The target is transcription elongation factor Spt4.

Target sequence: MKQVYRACKKCKRITTEKNCAFHPEEKTTPDWLGFVIVAEPANSTIAAKAGIKEKGVYAIKVRQ

Starting minibinder: QSEFEERLKKFLELIQEAYKKGKKVTFVFYVEEPDEYGYYPVEPRLINAETGEVIARLSGRVSEDDYEDIQDEALDLLEDFLENQ

This is the structural model for those sequences.
């Protein structure tokens, strides 16, 4: 599924940019499936298991 | 602005509103690889952020054309949760 939104290949953060803001040398891809929305990572079991430390929207699966 | 950006903003706003009311939740929209007919298994889940328990969920199989419709259904699920708290 190709989308206007892209996911960072390293951290999976969703963005419209071609490079990840948190990993400037990492490319993003429109080829991702599913997403998780984390409002407070410190209080989220899913965020802890996924290593998510910042509020945001993250892809679940990113195709390489 | 794409409709997906508006939906993501709405998801985040509703979750933040839940946190302000003391309802700590995480939202996960699972999507799996499509079958041979092009239908994606999807399962939006509203989850207690502290315990990991599933509060509510939807299940479906959607084409790419229907993907946005199931996102709207997931928003309704989250809105219903907030209304009933």
């Amino acid at each position: 599924m190709k989308q206007v939104y892209r996911a960072c290949k390293k951290c999976k953060r969703i963005t419209t940019e071609k490079n990840c803001a948190f990993h400037p040398e990492e490319k993003t891809t429109p080829d991702w499936l599913g997403f998780v929305i984390v409002a407070e990572p410190a209080n989220s079991t899913i965020a802890a298991k996924a290593g998510i430390k910042e509020k945001g929207v993250y892809a679940i699966k990113v195709r390489q | 602005q794409s409709e997906f950006e508006e939906r993501l903003k709405k998801f985040l706003e509703l979750i933040q509103e839940a946190y302000k009311k003391g309802k700590k939740v995480t939202f996960v929209f699972y999507v799996e690889e499509p079958d041979e007919y092009g239908y994606y298994p999807v399962e939006p889940r509203l989850i207690n952020a502290e315990t990991g328990e599933v509060i509510a969920r939807l299940s479906g199989r959607v084409s790419e054309d229907d993907y946005e419709d199931i996102q709207d259904e997931a928003l309704d699920l989250l809105e219903d949760f907030l209304e009933n708290q």

All structures and binding outcomes here were computed, and none was measured in the lab.

## Design 1: F11Y

According to the model, F11Y likely left binding unchanged. In the binder's first helix, Phe11 lay against the target's Phe35 and Ile37, and tyrosine did the same. The shared ring apparently did the work, and phenylalanine stayed.

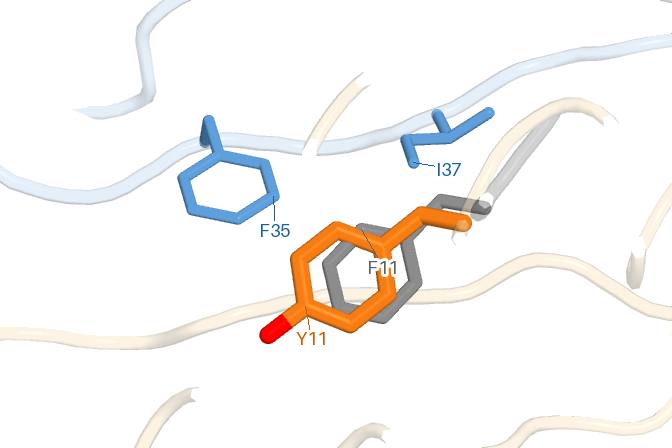
F11Y beside target Phe35 and Ile37, with the old side chain gray, the new one orange and target residues blue. These views use one predicted model apiece and draw its polar contacts as dashes; some don't hold up in repeat predictions, and the text doesn't count them.

## Design 2: E64D

The E64D variant was predicted to bind about as tightly as the starting design. The binder's loop residue Glu64 touched target Met1, whereas the shorter aspartate made no lasting contact. That touch seemed dispensable, but the substitution was not kept.

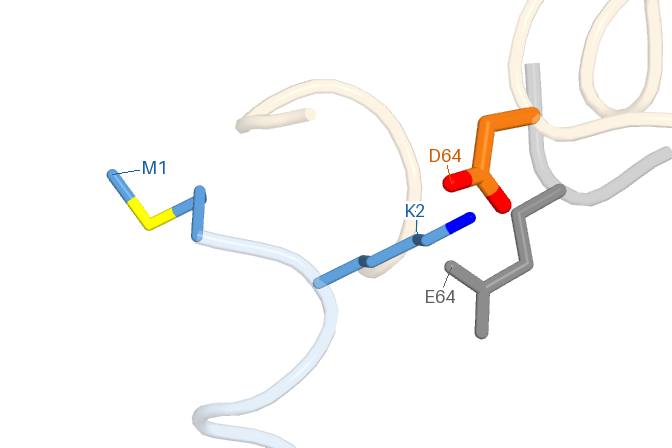
E64D with target Met1 and Lys2.

## Design 3: R57K

After R57K, the binder's modelled grip was about the same. Neither positively charged side chain engaged the target consistently from the binder's third strand. A hydrogen bond from the binder's Ala49 backbone to target Thr45 disappeared at no evident cost, and arginine stayed.

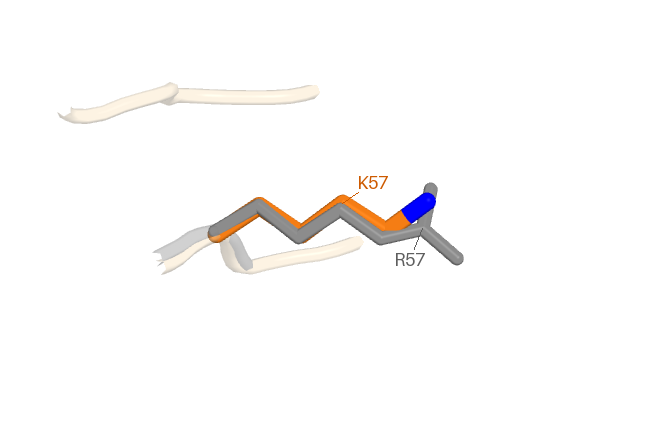
R57K, with no target residue near enough to draw.

## Design 4: L8V

L8V likely had no effect on predicted binding and was set aside. In the binder's first helix, Leu8 met target Phe35 and Val57, while valine met Ile37 and Val57. This hydrophobic patch seemed to accept either aliphatic side chain.

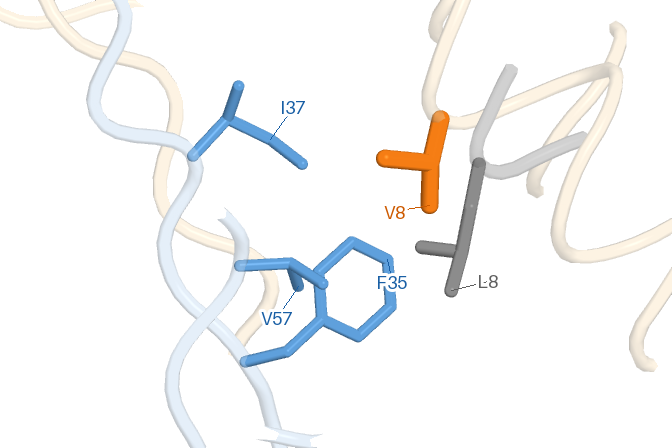
L8V with target Phe35, Ile37 and Val57.

## Design 5: F27Q

The F27Q variant was predicted to bind far more weakly than the starting design. Phe27, in the binder's first strand, had contacted target Ile37 through both backbone hydrogen bonding and packing. With glutamine, the model could not place the binder reliably. Glutamine can form the same backbone bond, so swapping a hydrophobic ring for a polar amide was the likelier problem.

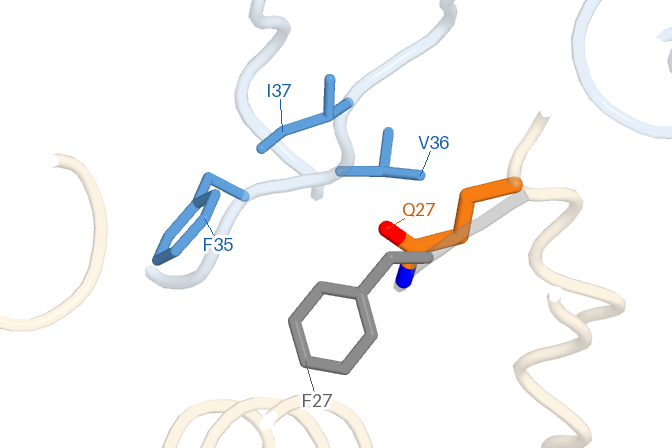
F27Q with target Phe35, Val36 and Ile37.

## Design 6: V28F

With V28F, the binder was expected to hold on about as tightly as before. Val28, in its first strand, rested against target Val36, and phenylalanine also reached Ile46 and Ile60. However, binder Ile47 lost touch with target Ile46, so the ring may partly have replaced existing packing. Valine stayed.

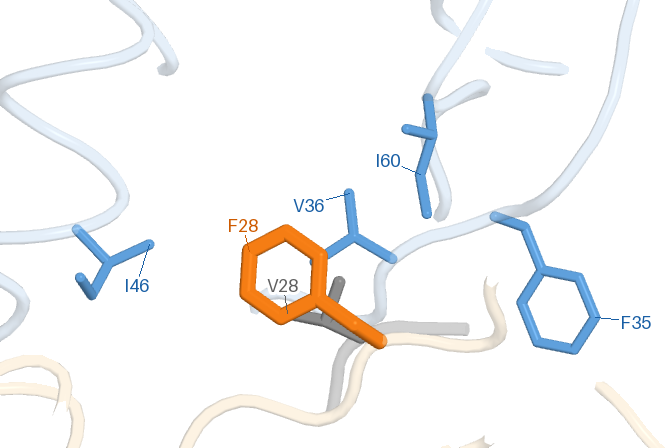
V28F with target Phe35, Val36, Ile46 and Ile60.

## Design 7: L12I

Going by the model, L12I likely strengthened binding. Leu12, in the binder's first helix, touched target Ile37. Isoleucine kept that contact and added target Val57. Branching closer to the backbone may have fitted this hydrophobic surface better without adding bulk. This became the best design so far, and L12I was carried forward.

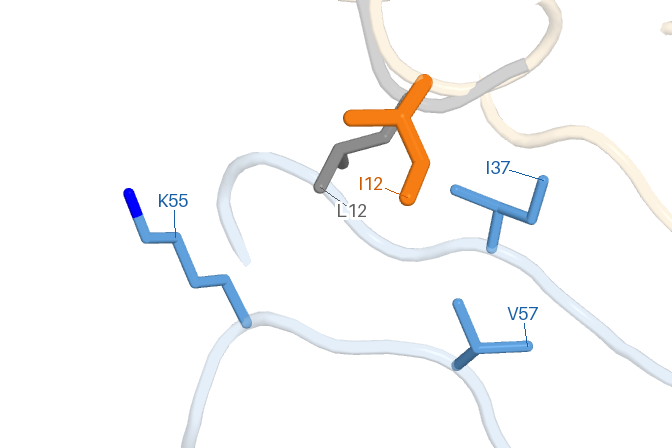
L12I with target Ile37, Lys55 and Val57.

## Design 8: V28M

The V28M variant had about the same computed affinity as the best design so far. The flexible methionine kept valine's contact with target Val36 and extended to Ile60. As with phenylalanine, a longer reach from this strand position brought no advantage, and valine was retained.

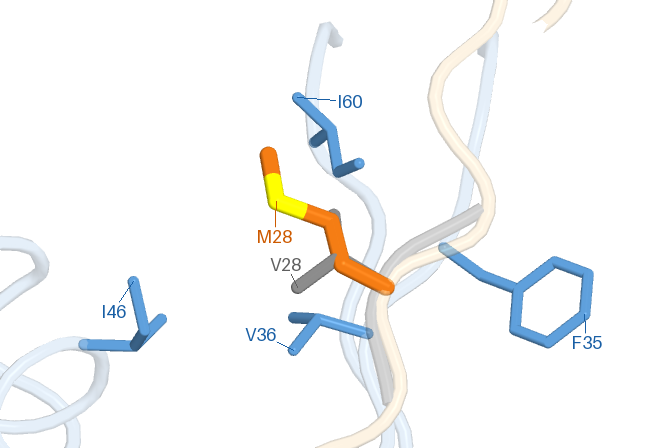
V28M with target Phe35, Val36, Ile46 and Ile60.

## Design 9: V28P

After V28P, the binder was predicted to hold on far more loosely than the best design so far. Valine had sat against target Val36, but proline gave no trustworthy bound arrangement. Since larger residues were tolerated here, the backbone was the probable cause. Proline lacks an amide hydrogen and constrains the chain, a poor match for a strand that pairs with the target.

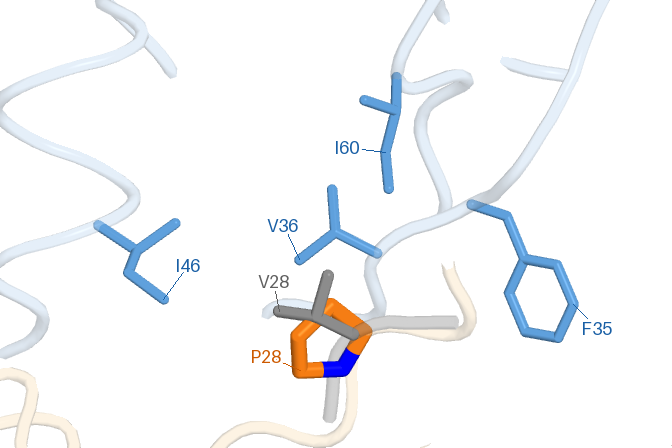
V28P laid onto the earlier design's pose, with target Phe35, Val36, Ile46 and Ile60.

## Design 10: F29M

The model suggested that F29M made no real difference to binding. Phe29, in the binder's first strand, formed a backbone hydrogen bond with target Phe35 and nestled against it. Methionine preserved both interactions, so an aromatic ring seemed optional. The substitution was not adopted.

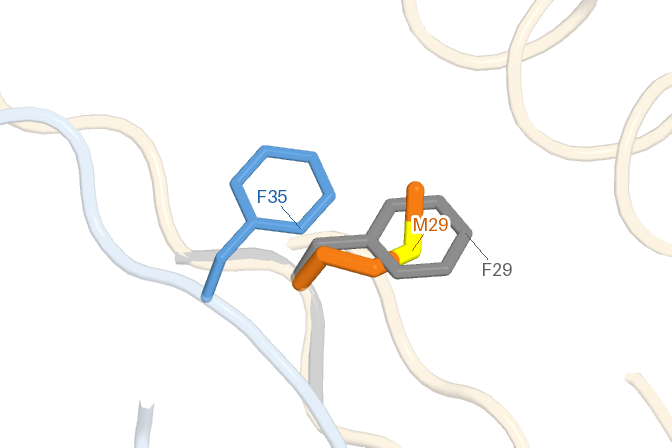
F29M with target Phe35.

## Design 11: Y67V

The Y67V variant roughly matched the best design so far in predicted binding. Tyr67, in the binder's second helix, leaned on target Met1, while valine had no persistent partner on the target. Contact with Met1 again looked expendable, though tyrosine stayed.

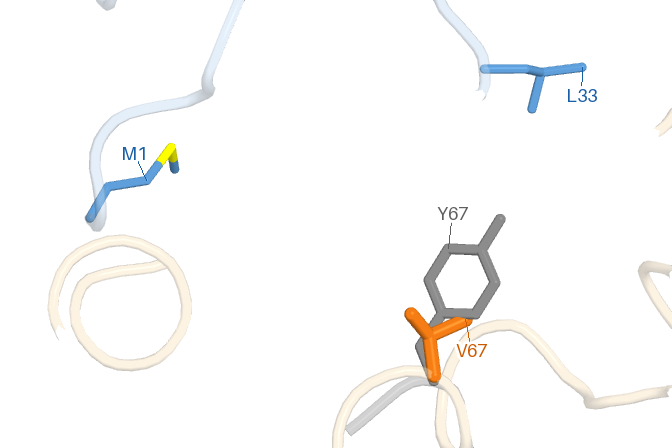
Y67V with target Met1 and Leu33.

## Design 12: F29Y

After F29Y, the modelled hold was looser than that of the best design so far. Tyrosine kept the backbone bond and packing with target Phe35, so the contacts did not explain the drop. One possibility is that its hydroxyl landed in nonpolar surroundings, where giving up water is costly.

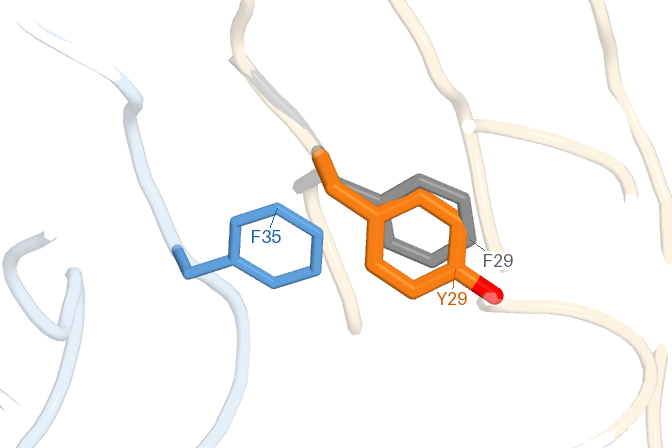
F29Y with target Phe35.

## Design 13: F29S

By the model's account, F29S likely weakened binding greatly. Serine still bonded to and touched target Phe35, but the binder's Phe11 and Ile12 lost target Ile37 as the first helix's contacts rearranged. Taken with methionine and tyrosine, this suggested that position 29 needed a side chain both sizeable and nonpolar.

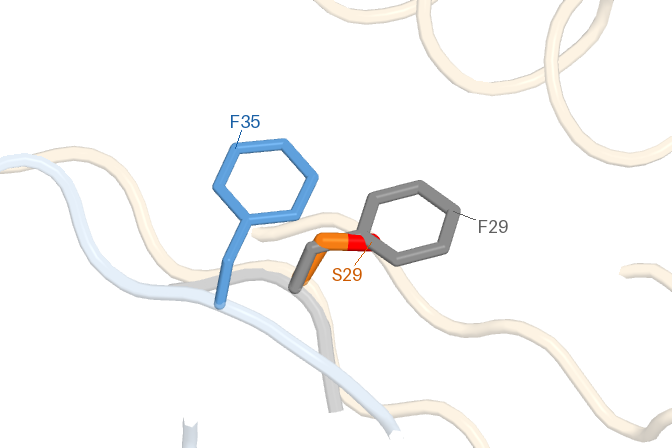
F29S with target Phe35.

## Design 14: F4I

The F4I variant was computed to bind about as tightly as the best design so far. Early in the binder's first helix, Phe4 touched target Tyr5 and Phe35, while isoleucine reached only Tyr5. A new salt bridge between binder Lys24 and target Glu40 may have compensated. Phenylalanine stayed.

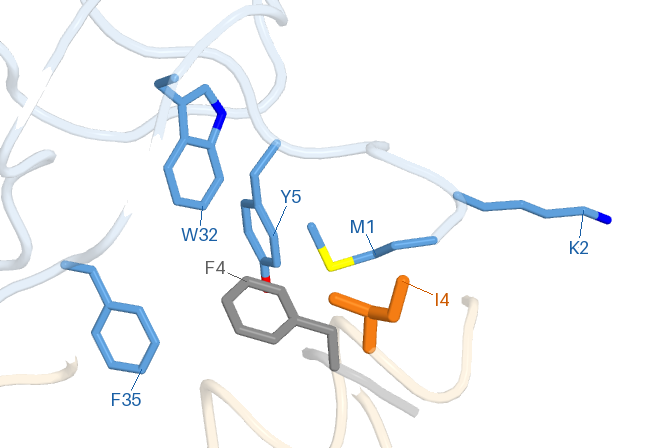
F4I with target Met1, Lys2, Tyr5, Trp32 and Phe35.

## Design 15: Q71M

With Q71M, the binder was predicted to grip more tightly than the best design so far. Gln71, in its second helix, had no stable target contact, and methionine only grazed target Phe35. Elsewhere, binder Ser2 gained a hydrogen bond to target Tyr5, and binder Ile12 and Ile15 picked up target Ala39. The losses included Ile12's contact with target Ile37 and binder Thr26's hydrogen bond to target Ser44.

A nonpolar side chain may have suited the edge of the hydrophobic patch better than an amide, though so light a touch hardly explained the gain. Q71M was carried forward with L12I.

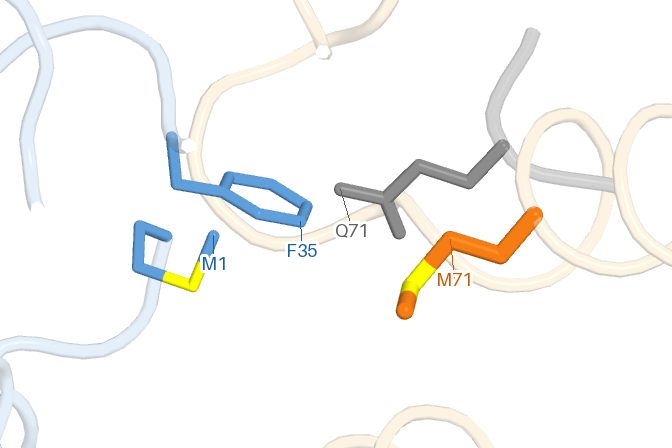
Q71M with target Met1 and Phe35.

## Design 16: A49W

A49W likely reduced binding, the model indicated. The binder's loop residue Ala49 sat against target Ser44 and made backbone hydrogen bonds with Thr45 and Ile46. Tryptophan kept these and added packing against target Glu40, Asn43 and Ile46. Meanwhile, binder Gln16 lost target Glu40, and binder Tyr19 lost its bond to the target's Asn43 backbone. The bulky ring may have displaced these neighbours from a largely polar surface.

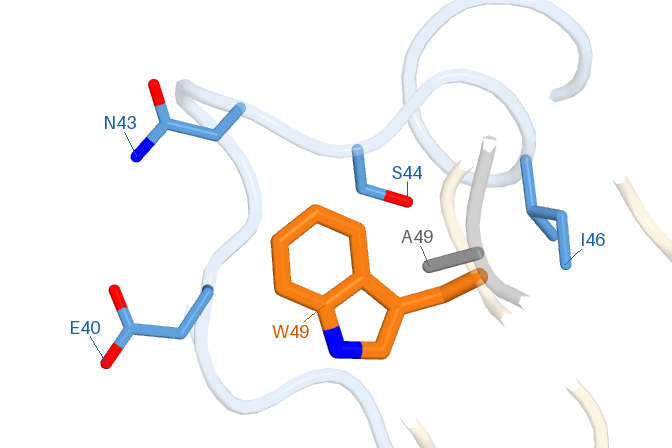
A49W with target Glu40, Asn43, Ser44 and Ile46.

## Design 17: I12W

The I12W variant was predicted to bind far less tightly than the best design so far. Binder Ile12 by then touched only target Ala39, whereas tryptophan spread over Ile37, Val38, Ala39, Lys55 and Gly56. Along the same helix, binder Leu8 lost target Phe35, and binder Gln16 lost target Glu40. The large indole probably disturbed how the helix sat, outweighing its added contacts.

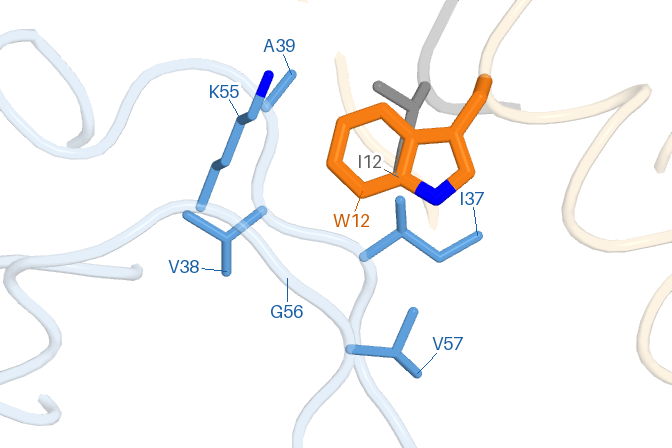
I12W with target Ile37, Val38, Ala39, Lys55, Gly56 and Val57.

## Design 18: Y30D

After Y30D, the computed hold was far looser than that of the best design so far. Tyr30, in the binder's first strand, lay against target Ile60. Aspartate still touched it, but a small charged group presumably made a poor partner for that hydrophobic side chain. Binder Ser2, Ile12 and Gln16 also lost target contacts.

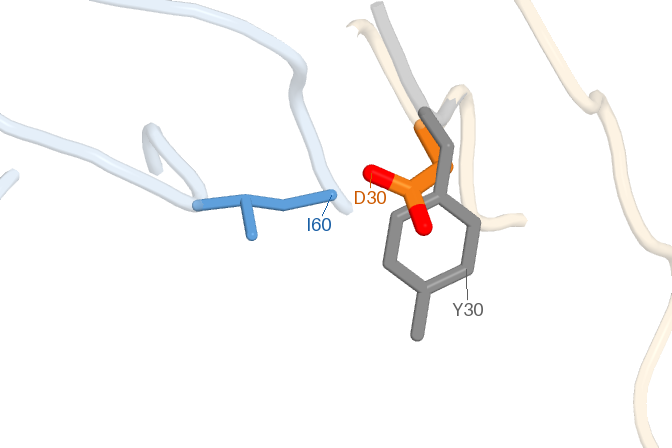
Y30D with target Ile60.

## The final design and what Spt4 wants

The best design overall was L12I/Q71M. It was predicted to bind far better than the starting design, with a confidently modelled interface.

Final sequence: QSEFEERLKKFIELIQEAYKKGKKVTFVFYVEEPDEYGYYPVEPRLINAETGEVIARLSGRVSEDDYEDIMDEALDLLEDFLENQ

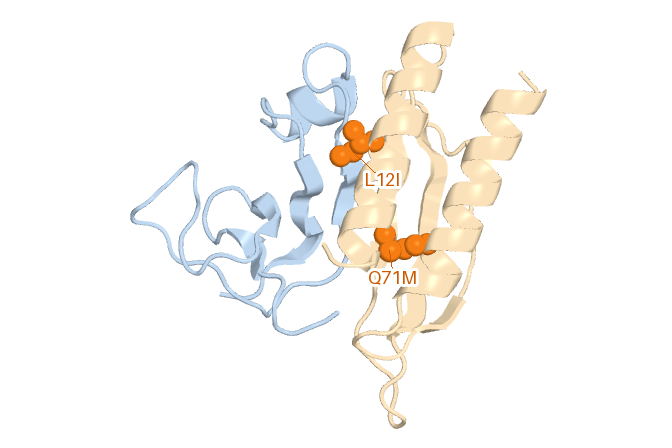
The final complex, with the target pale blue, the binder pale orange and the L12I/Q71M side chains as orange spheres.

The predictions favor a binder whose first strand pairs with target Phe35 and Ile37 through the backbones of positions 29 and 27, with hydrophobic side chains around that pairing. On the binder, this means phenylalanine at 27, phenylalanine or methionine at 29, and tyrosine over aspartate at 30. Position 28 accepts valine, methionine or phenylalanine.

In the binder's helices, the predictions favor isoleucine at 12 and methionine at 71. Positions 4, 8, 11, 57, 64 and 67 each tolerated the one substitution tried. The changes to avoid are proline in the pairing strand, added polarity at 27 or 29, negative charge at 30, and tryptophan at 12 or 49, where touching more of the target came with weaker predicted binding.